# Reading an antibody interface with a Lactobacillus rhodanese domain-containing protein

Target sequence: MHKISTKTLKKILLDNPNIHLIDVRTPIEFAFGHVPESINFPVEEINQFNFPKDDKYYFICHAGSRAKHACNQLQKRGYTNITHVTDGFSSWNGEVESGF

Starting antibody Fv: VH: EVQLQESGPSLVKPSQTLSLTCSVTGDSEDSDDLSWIRKFPGNKLEYMGYINFRGIVDYHPSLKSRISITRDTSKNQHYLQLSSVTTEDTATYYCANSDGVYWGEGTLVTVSA VL: DIVLTQSPATLSVTPGDSVSLSCRASQSVDRSLHWYQQKSHESPRLLIKYAKILNSGIPSRFSGSGSGTDFTLSINSVETEDFGMYFCQQLNSFPLTFGGGTKLEIK

In silico complex, binder last:
Amino acid sequence: MHKISTKTLKKILLDNPNIHLIDVRTPIEFAFGHVPESINFPVEEINQFNFPKDDKYYFICHAGSRAKHACNQLQKRGYTNITHVTDGFSSWNGEVESGF
Amino acid sequence: EVQLQESGPSLVKPSQTLSLTCSVTGDSEDSDDLSWIRKFPGNKLEYMGYINFRGIVDYHPSLKSRISITRDTSKNQHYLQLSSVTTEDTATYYCANSDGVYWGEGTLVTVSA
Amino acid sequence: DIVLTQSPATLSVTPGDSVSLSCRASQSVDRSLHWYQQKSHESPRLLIKYAKILNSGIPSRFSGSGSGTDFTLSINSVETEDFGMYFCQQLNSFPLTFGGGTKLEIK
């Protein structure tokens, strides 16, 4: 499992806006602001995450703990290219999109 | 683990402003977003509004002209103000966290002349 | 606003019966539907998250099903402590809304 900060995530998004960024916060938290182009997938539902295992995924939550849990669960299920955004949306200073 | 507790007056006169405090204690591991919900006589629940960790609010449209939700992060407290109350605002008032896992005990507020 | 219609309004049962409570949304809420129990003089207790996920500490006799507009809370073999009010809540769009509730009472 790779680890990055939101500062590094912002740079990555400038170079490649089509990354798979998964926001594991609640729908309400997500609706009040999220990284543009991110997908809301609440951590409680992570067992139903069935996206292709050979793709690269980035996981973000509020402060890092929920995303770490999601990453650990997916690694146990054979996902090999998982990146944890360790400081979370609370530290994000880039563009923000709203809505569910 | 988070604990929430509502406090404020239990009796308010019509036309006055209802003011409640939600005190948050315990381990605040993720966001400290908060909802206010009330339960009317007759068991009807109403979501009143929400404030996120950055102070951005959303209010139920029926309350927008009378409601204010604010927070003091240094005290771990959230505040509800509801102006121009009528007897129809008599309810038990709750605060709850963002996913509804933690609720306060609730406080009954009676609006009566 | 998304209207959540719960049925029946009242359900009278004997302990040991199995029951199903319905919540119908006026438009799709996908899986963003929670179920709460509220007993007299208590705060709401979260039973089911996101239509189907049992909240920590909730007995396995409770289960949830559905997605979109039609949702069901099932209680397998009702126990005496299960009597009270049951509410659904949607978390798909603002304003967040609750259903009108189902009262589960002893026959």
């Amino acid at each position: 499992m790779h680890k990055i900060s939101t500062k590094t995530l912002k740079k990555i998004l400038l170079d490649n806006p089509n990354i798979h960024l998964i926001d594991v916060r609640t729908p309400i938290e997500f609706a009040f602001g999220h990284v543009p182009e991110s997908i809301n997938f609440p951590v409680e539902e992570i067992n139903q995450f069935n996206f292709p295992k050979d793709d690269k995924y980035y996981f973000i939550c509020h402060a890092g703990s929920r995303a770490k849990h999601a990453c650990n669960q997916l690694q146990k299920r054979g996902y090999t290219n998982i990146t944890h955004v360790t400081d979370g949306f609370s530290s994000w200073n880039g563009e923000v999109e709203s809505g569910f | 683990e988070v604990q929430l507790q509502e406090s404020g007056p239990s009796l308010v006169k019509p036309s006055q402003t209802l003011s409640l405090t939600c005190s948050v204690t315990g381990d605040s591991e993720d966001s400290d977003d908060l909802s206010w919900i009330r339960k009317f006589p007759g068991n009807k629940l109403e979501y009143m509004g929400y404030i996120n960790f950055r102070g951005i609010v959303d209010y139920h449209p029926s309350l927008k002209s009378r409601i204010s939700i604010t927070r003091d992060t240094s005290k771990n407290q959230h505040y509800l103000q509801l102006s121009s109350v009528t007897t129809e605002d008599t309810a038990t008032y709750y605060c709850a966290n963002s996913d509804g896992v933690y609720w306060g005990e609730g406080t009954l507020v009676t609006v009566s002349a | 606003d998304i209207v959540l219609t719960q049925s029946p309004a009242t359900l009278s049962v004997t302990p040991g019966d199995s029951v199903s409570l319905s919540c119908r949304a006026s438009q799709s809420v996908d899986r963003s539907l929670h179920w709460y129990q509220q007993k007299s003089h208590e705060s709401p207790r979260l039973l089911i998250k996101y239509a189907k996920i049992l909240n920590s500490g909730i007995p396995s006799r409770f289960s949830g099903s559905g997605s979109g507009t039609d949702f069901t809370l099932s209680i397998n073999s009702v126990e005496t402590e299960d009597f009270g009010m049951y509410f659904c809540q949607q978390l798909n769009s603002f304003p967040l809304t609750f259903g009108g509730g189902t009262k589960l009472e002893i026959k």

The target is a rhodanese domain-containing protein from Lactobacillus. Its site combines nonpolar residues (Pro27, Ile28, Phe32 and Phe100), a patch formed by His62, Phe89 and Ser90, and several charged residues (Glu29, Glu44, Glu45 and Arg66).

HC and LC mark the antibody's heavy and light chains, each numbered sequentially. The parent is the best design so far. All structures and binding changes here are computer predictions, not laboratory measurements.

## Trial 1

Suppose someone swaps in HC Phe53Leu. Is that a predicted upgrade for binding? No, it is a large downgrade, and the parent stays.

HC Phe53 rests against target His62, Phe89 and Ser90. With leucine, the complex cannot be modelled reliably. A flat aromatic ring plausibly covers this patch better than a smaller, branched side chain.

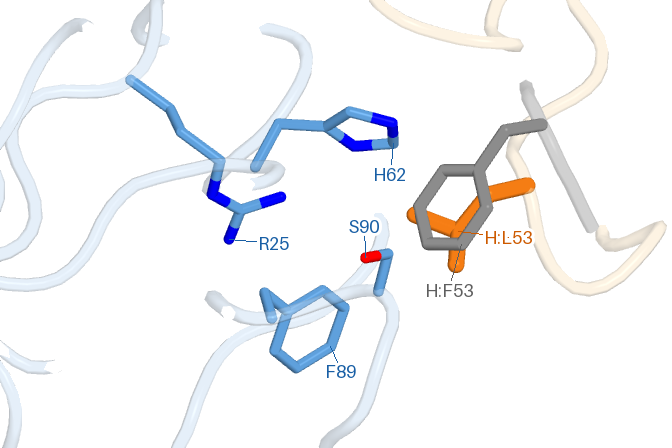
HC Phe53Leu beside target His62, Phe89 and Ser90, with the old side chain gray, the new one orange and target residues blue. The close-ups each come from a single predicted structure, whose polar contacts are dashed; a bond that most other predictions lack is treated as absent in the text.

## Trial 2

Would LC Asn92Arg + LC Phe94Leu disrupt binding? No, the pair enhances predicted binding, and this variant becomes the parent.

LC position 92 only grazes target Phe100, before and after. LC Leu94 keeps the old ring's contacts with target Phe32 and Phe100 but gives up target Ile28 and Ala31, while LC Leu91 also leaves target Ile28. These losses do not explain the gain, and neither mutation can be credited alone.

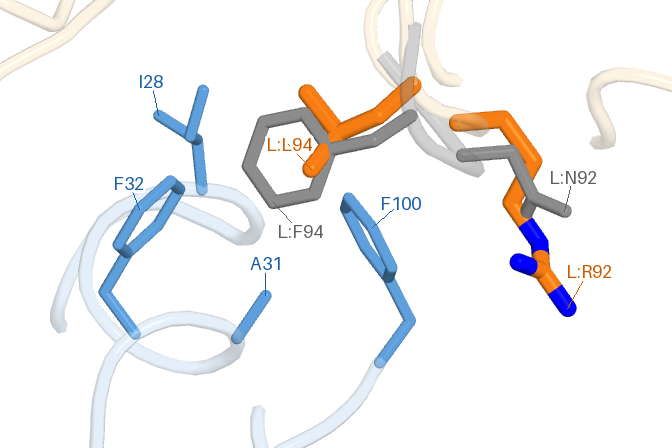
LC Asn92Arg + LC Phe94Leu with target Ile28, Ala31, Phe32 and Phe100.

## Trial 3

Is the HC Asp99Glu + LC Leu96Arg variant predicted to bind more strongly? No, it appears to bind far more weakly and is dropped.

In the parent, HC Asp99 lies near the like-charged target Glu44, and LC Leu96 touches target Ile28. The variant yields no trustworthy structure. A longer acid may worsen repulsion, or arginine may push charge against a nonpolar surface, but the two cannot be separated.

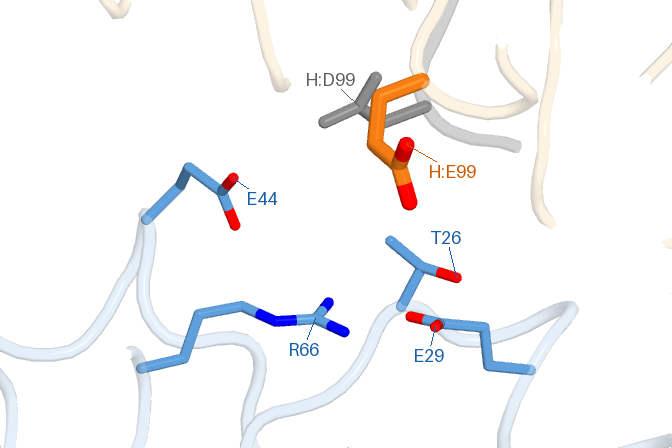
HC Asp99Glu with target Thr26, Glu29, Glu44 and Arg66.

## Trial 4

Is the LC Ser93Leu variant a stronger binder? No, it is predicted to be weaker, so serine stays.

Either residue merely brushes target Phe100. Elsewhere, HC Ser31 loses target Glu29 and His62, LC Tyr50 loses target Pro42, and HC Asp30 gains hydrogen bonds to the backbone of target His62 and Ala63. The interface seems to shift, with no clear local cause.

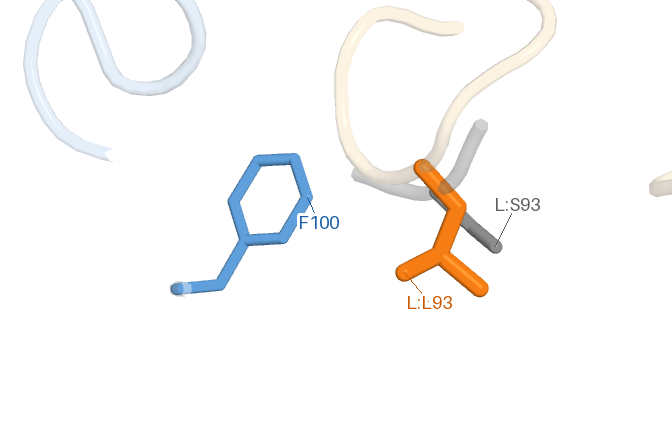
LC Ser93Leu beside target Phe100.

## Trial 5

Is it true that LC Lys52Ser leaves binding unaffected? Yes, predicted binding is essentially unchanged, and the parent is kept.

This CDR-L2 lysine only just reaches target Gln48, and serine makes no lasting contact. The long, charged side chain apparently contributes little here.

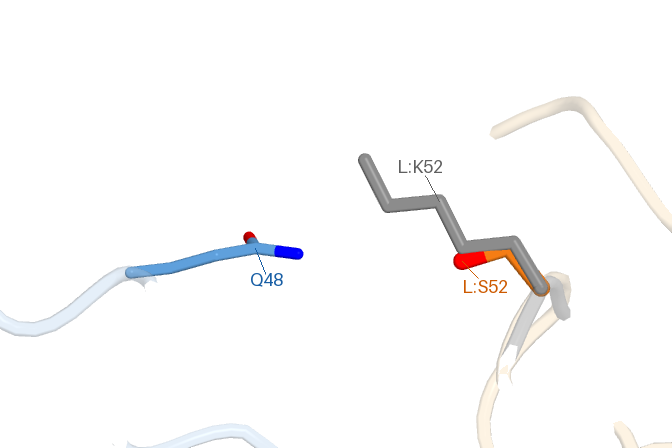
LC Lys52Ser beside target Gln48.

## Trial 6

Suppose someone introduces HC Glu29Thr + HC Arg54Trp. Is that an upgrade? No, the prediction is a large downgrade, and neither mutation is kept.

HC Arg54 hydrogen-bonds to the backbone of target Phe89 and Trp92. Tryptophan lies against target Phe89 and Val96 but makes neither bond. HC Thr29 loses the glutamate's faint contact with target Ala63 and Ser65. The missing hydrogen bonds are a plausible cause, although either mutation could contribute.

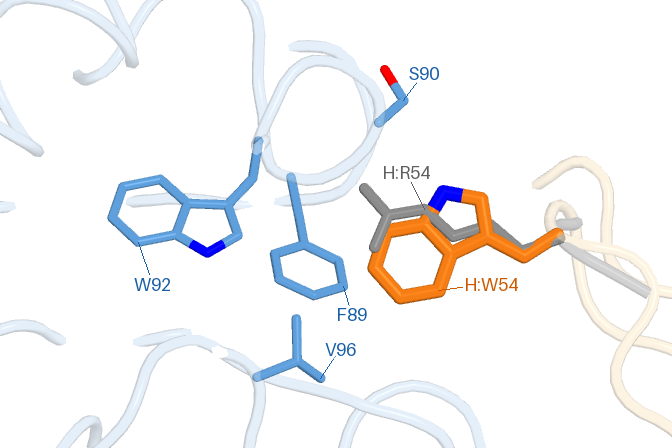
HC Arg54Trp with target Phe89, Ser90, Trp92 and Val96.

## Trial 7

Would HC Ile56Gln disrupt binding? Yes, modelled binding weakens, so isoleucine remains.

Both side chains reach from CDR-H2 to target Phe32, but a polar amide probably suits that ring less well than a hydrocarbon does. Contacts also shift elsewhere: HC Ser31 lets go of target Glu29 and His62, and LC Arg92 replaces LC Leu94 against target Phe100.

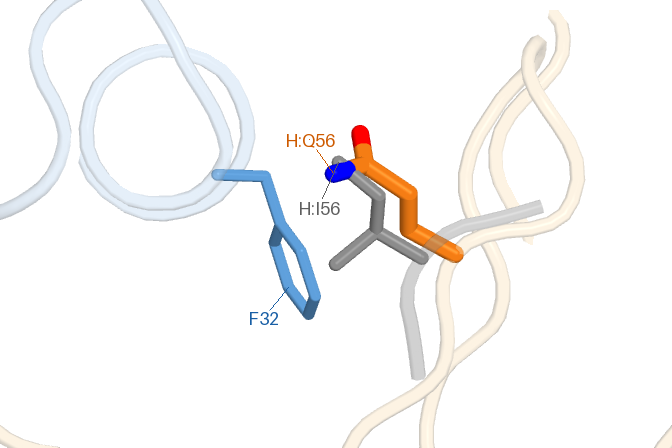
HC Ile56Gln beside target Phe32.

## Trial 8

Is the HC Arg54Leu variant predicted to bind more strongly? No, it appears to bind much more weakly and is discarded.

Leucine has no stable contact with the target, whereas arginine leans on target Phe89 and bonds to the backbone of target Phe89 and Trp92. This trial isolates the position. Together with the tryptophan variant, it suggests that nonpolar bulk cannot replace arginine's reach and hydrogen-bond donors.

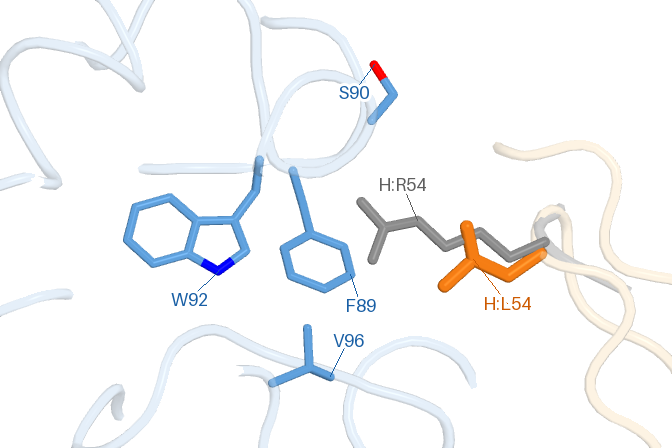
HC Arg54Leu with target Phe89, Ser90, Trp92 and Val96.

## Trial 9

Is the LC Ser93Asn variant a stronger binder? No, it is expected to bind about as well, and the parent stands.

Asparagine, like serine, only skims target Phe100. Given the earlier result with leucine, this CDR-L3 position may prefer small polar residues, though its direct contact does not show why.

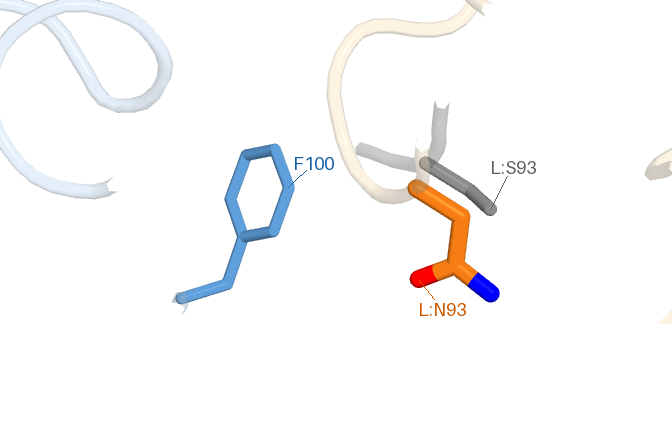
LC Ser93Asn beside target Phe100.

## Trial 10

Is it true that LC Lys49Arg leaves binding unaffected? No, predicted binding drops, so lysine stays.

This framework lysine both lies against target Glu44 and forms a salt bridge with it. Arginine keeps the bridge but loses the packing. LC Tyr50 also loses target Pro42, and HC Ser31 loses its contacts. Shape seems to matter along with charge, with arginine's broad tip perhaps fitting less well.

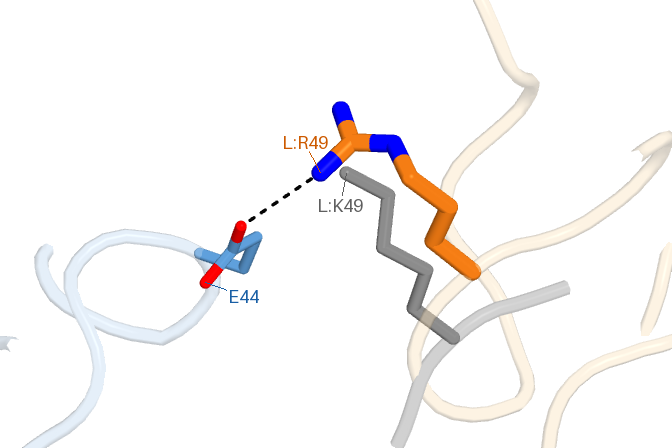
LC Lys49Arg beside target Glu44.

## Trial 11

Suppose someone swaps in HC Tyr50Trp + HC Asp58Tyr. Is that an upgrade? No, it is a steep downgrade in computed binding, and the pair is dropped.

HC Trp50 still meets target Ile28 and Phe32, but HC Tyr58 loses the aspartate's contact with target Phe32. HC Ser31 disengages, and LC Lys49 loses its packing against target Glu44. Two larger residues may crowd this part of CDR-H2, though neither can be blamed alone.

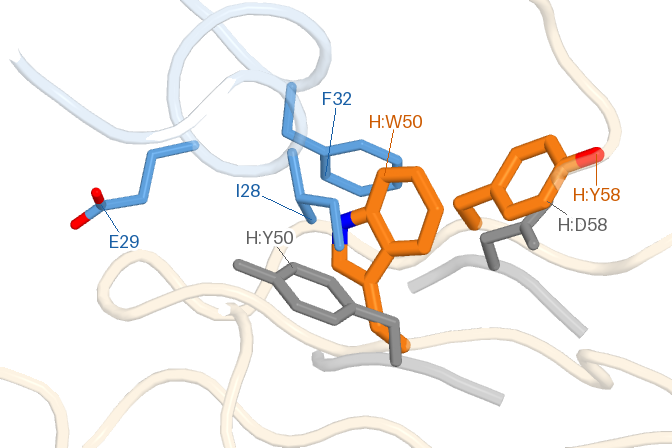
HC Tyr50Trp + HC Asp58Tyr with target Ile28, Glu29 and Phe32.

## Trial 12

Would HC Ser31Asp disrupt binding? No, predicted binding looks undisturbed, and the parent carries on unchanged.

HC Ser31 hydrogen-bonds to target Glu29 and touches target His62. Aspartate loses both contacts and brings a like charge near that glutamate. However, HC Asp30 gains hydrogen bonds with target Ala63 and Arg66, and HC Asp32 gains one with target His62. These CDR-H1 neighbours may offset the cost.

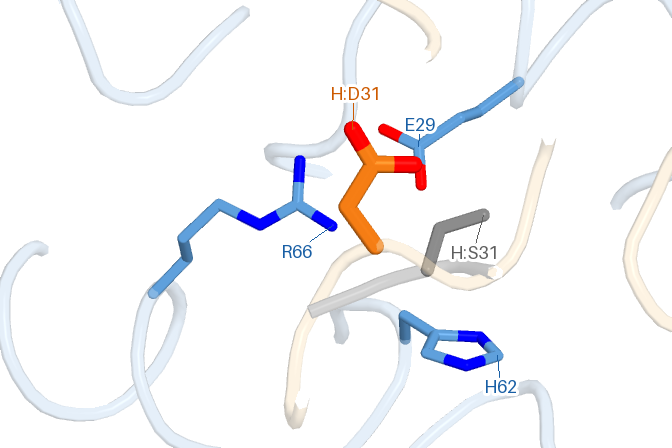
HC Ser31Asp with target Glu29, His62 and Arg66.

## Trial 13

Is the HC Phe53Thr variant predicted to bind more strongly? No, it appears far weaker, so phenylalanine stays.

Threonine still touches target His62 but no longer reaches target Phe89 or Ser90. Since leucine also fares badly here, spanning this patch probably takes the size and flat face of a ring.

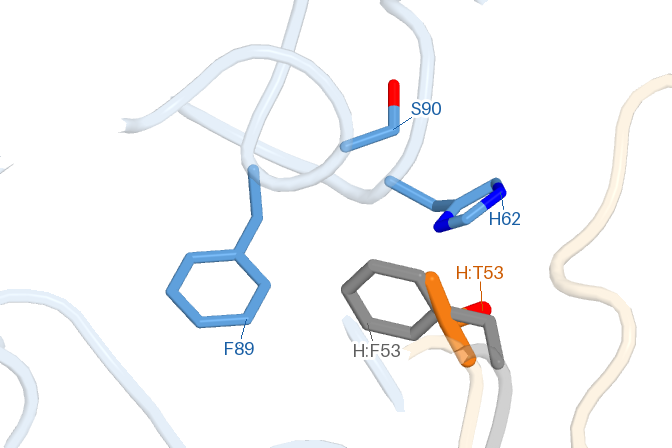
HC Phe53Thr with target His62, Phe89 and Ser90.

## Trial 14

Is the HC Tyr50Asn variant a stronger binder? No, it is modelled as a much weaker one and is set aside.

Tyrosine covers both target Ile28 and Phe32, while asparagine reaches only the latter. HC Ser98 picks up a contact with target Ile28, but two small polar residues seem a poor substitute for one ring on this nonpolar surface.

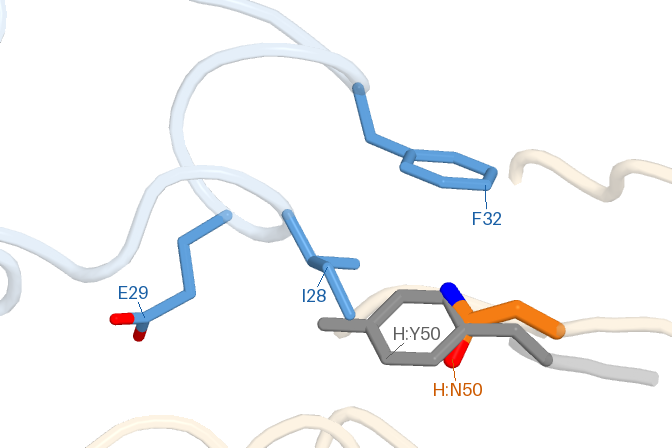
HC Tyr50Asn with target Ile28, Glu29 and Phe32.

## Trial 15

Is it true that HC Asp30Ala leaves binding unaffected? No, binding is predicted to fall, and the parent is retained.

Aspartate forms a salt bridge with target Arg66, whereas alanine finds no steady partner. HC Ser31 also loses its contacts, although HC Asp32 gains a hydrogen bond to target His62. A methyl group is probably too short to engage the target's arginine.

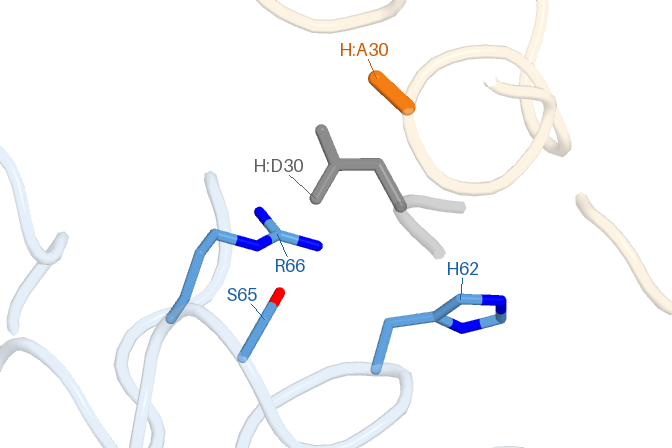
HC Asp30Ala with target His62, Ser65 and Arg66.

## Trial 16

Suppose someone introduces HC Asp30Tyr. Is that an upgrade? Yes, it is a predicted upgrade, and this variant becomes the parent.

Tyrosine trades the salt bridge for packing against target Arg66, a common pairing for aromatic rings. HC Ser31 loses its contacts, but HC Glu29 now settles against target Ala63 and hydrogen-bonds to the backbone of target Ala63 and Gly64. Compared with alanine, this suggests that engaging target Arg66 matters more than carrying a negative charge here. The neighbour's new bonds may also help.

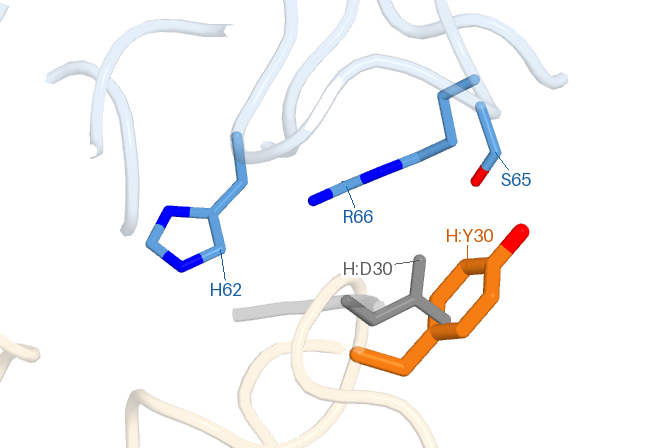
HC Asp30Tyr with target His62, Ser65 and Arg66.

## Trial 17

Would LC Ser32Ile disrupt binding? No, it enhances predicted binding and is carried forward.

The CDR-L1 serine hardly reaches target Pro27, whereas isoleucine sits against it. A larger hydrocarbon side chain likely suits proline's nonpolar ring. HC Glu29 also gains a contact with target Cys61.

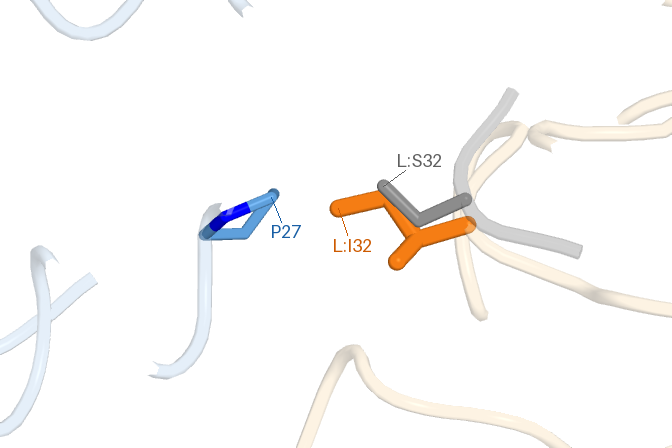
LC Ser32Ile beside target Pro27.

## What this target wants from a binder

The best design overall: VH: EVQLQESGPSLVKPSQTLSLTCSVTGDSEYSDDLSWIRKFPGNKLEYMGYINFRGIVDYHPSLKSRISITRDTSKNQHYLQLSSVTTEDTATYYCANSDGVYWGEGTLVTVSA VL: DIVLTQSPATLSVTPGDSVSLSCRASQSVDRILHWYQQKSHESPRLLIKYAKILNSGIPSRFSGSGSGTDFTLSINSVETEDFGMYFCQQLRSLPLTFGGGTKLEIK

It carries HC Asp30Tyr + LC Ser32Ile + LC Asn92Arg + LC Phe94Leu. Its predicted binding is far better than that of the starting design, and its interface is modelled with confidence.

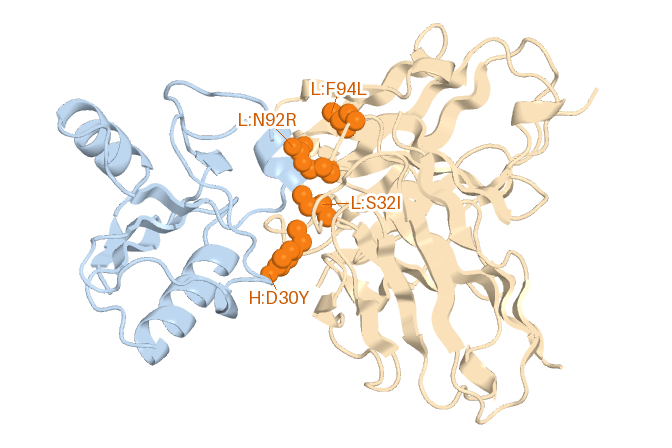
The whole final complex, with the target pale blue, the binder pale orange and the side chains that differ from the start as orange spheres.

The predictions favor preserving the CDR-H2 core. That means tyrosine at HC 50 over target Ile28 and Phe32, phenylalanine at HC 53 across target His62, Phe89 and Ser90, arginine at HC 54 bonding to the target backbone, and nonpolar isoleucine at HC 56 against target Phe32.

Around that core, they favor tyrosine at HC 30 against target Arg66, isoleucine at LC 32 on target Pro27, and lysine at LC 49 paired with target Glu44. LC Arg92 and LC Leu94 are supported only as a pair. HC 31, LC 52 and LC 93 each tolerate the small polar replacement tried, without gain.

The predictions argue against replacing the core rings with smaller side chains, giving up the hydrogen bonds of HC Arg54, or making HC 56 polar. Alanine at HC 30, arginine at LC 49 and leucine at LC 93 are also disfavored, as are HC Tyr50Trp + HC Asp58Tyr and HC Asp99Glu + LC Leu96Arg, each judged only as a pair.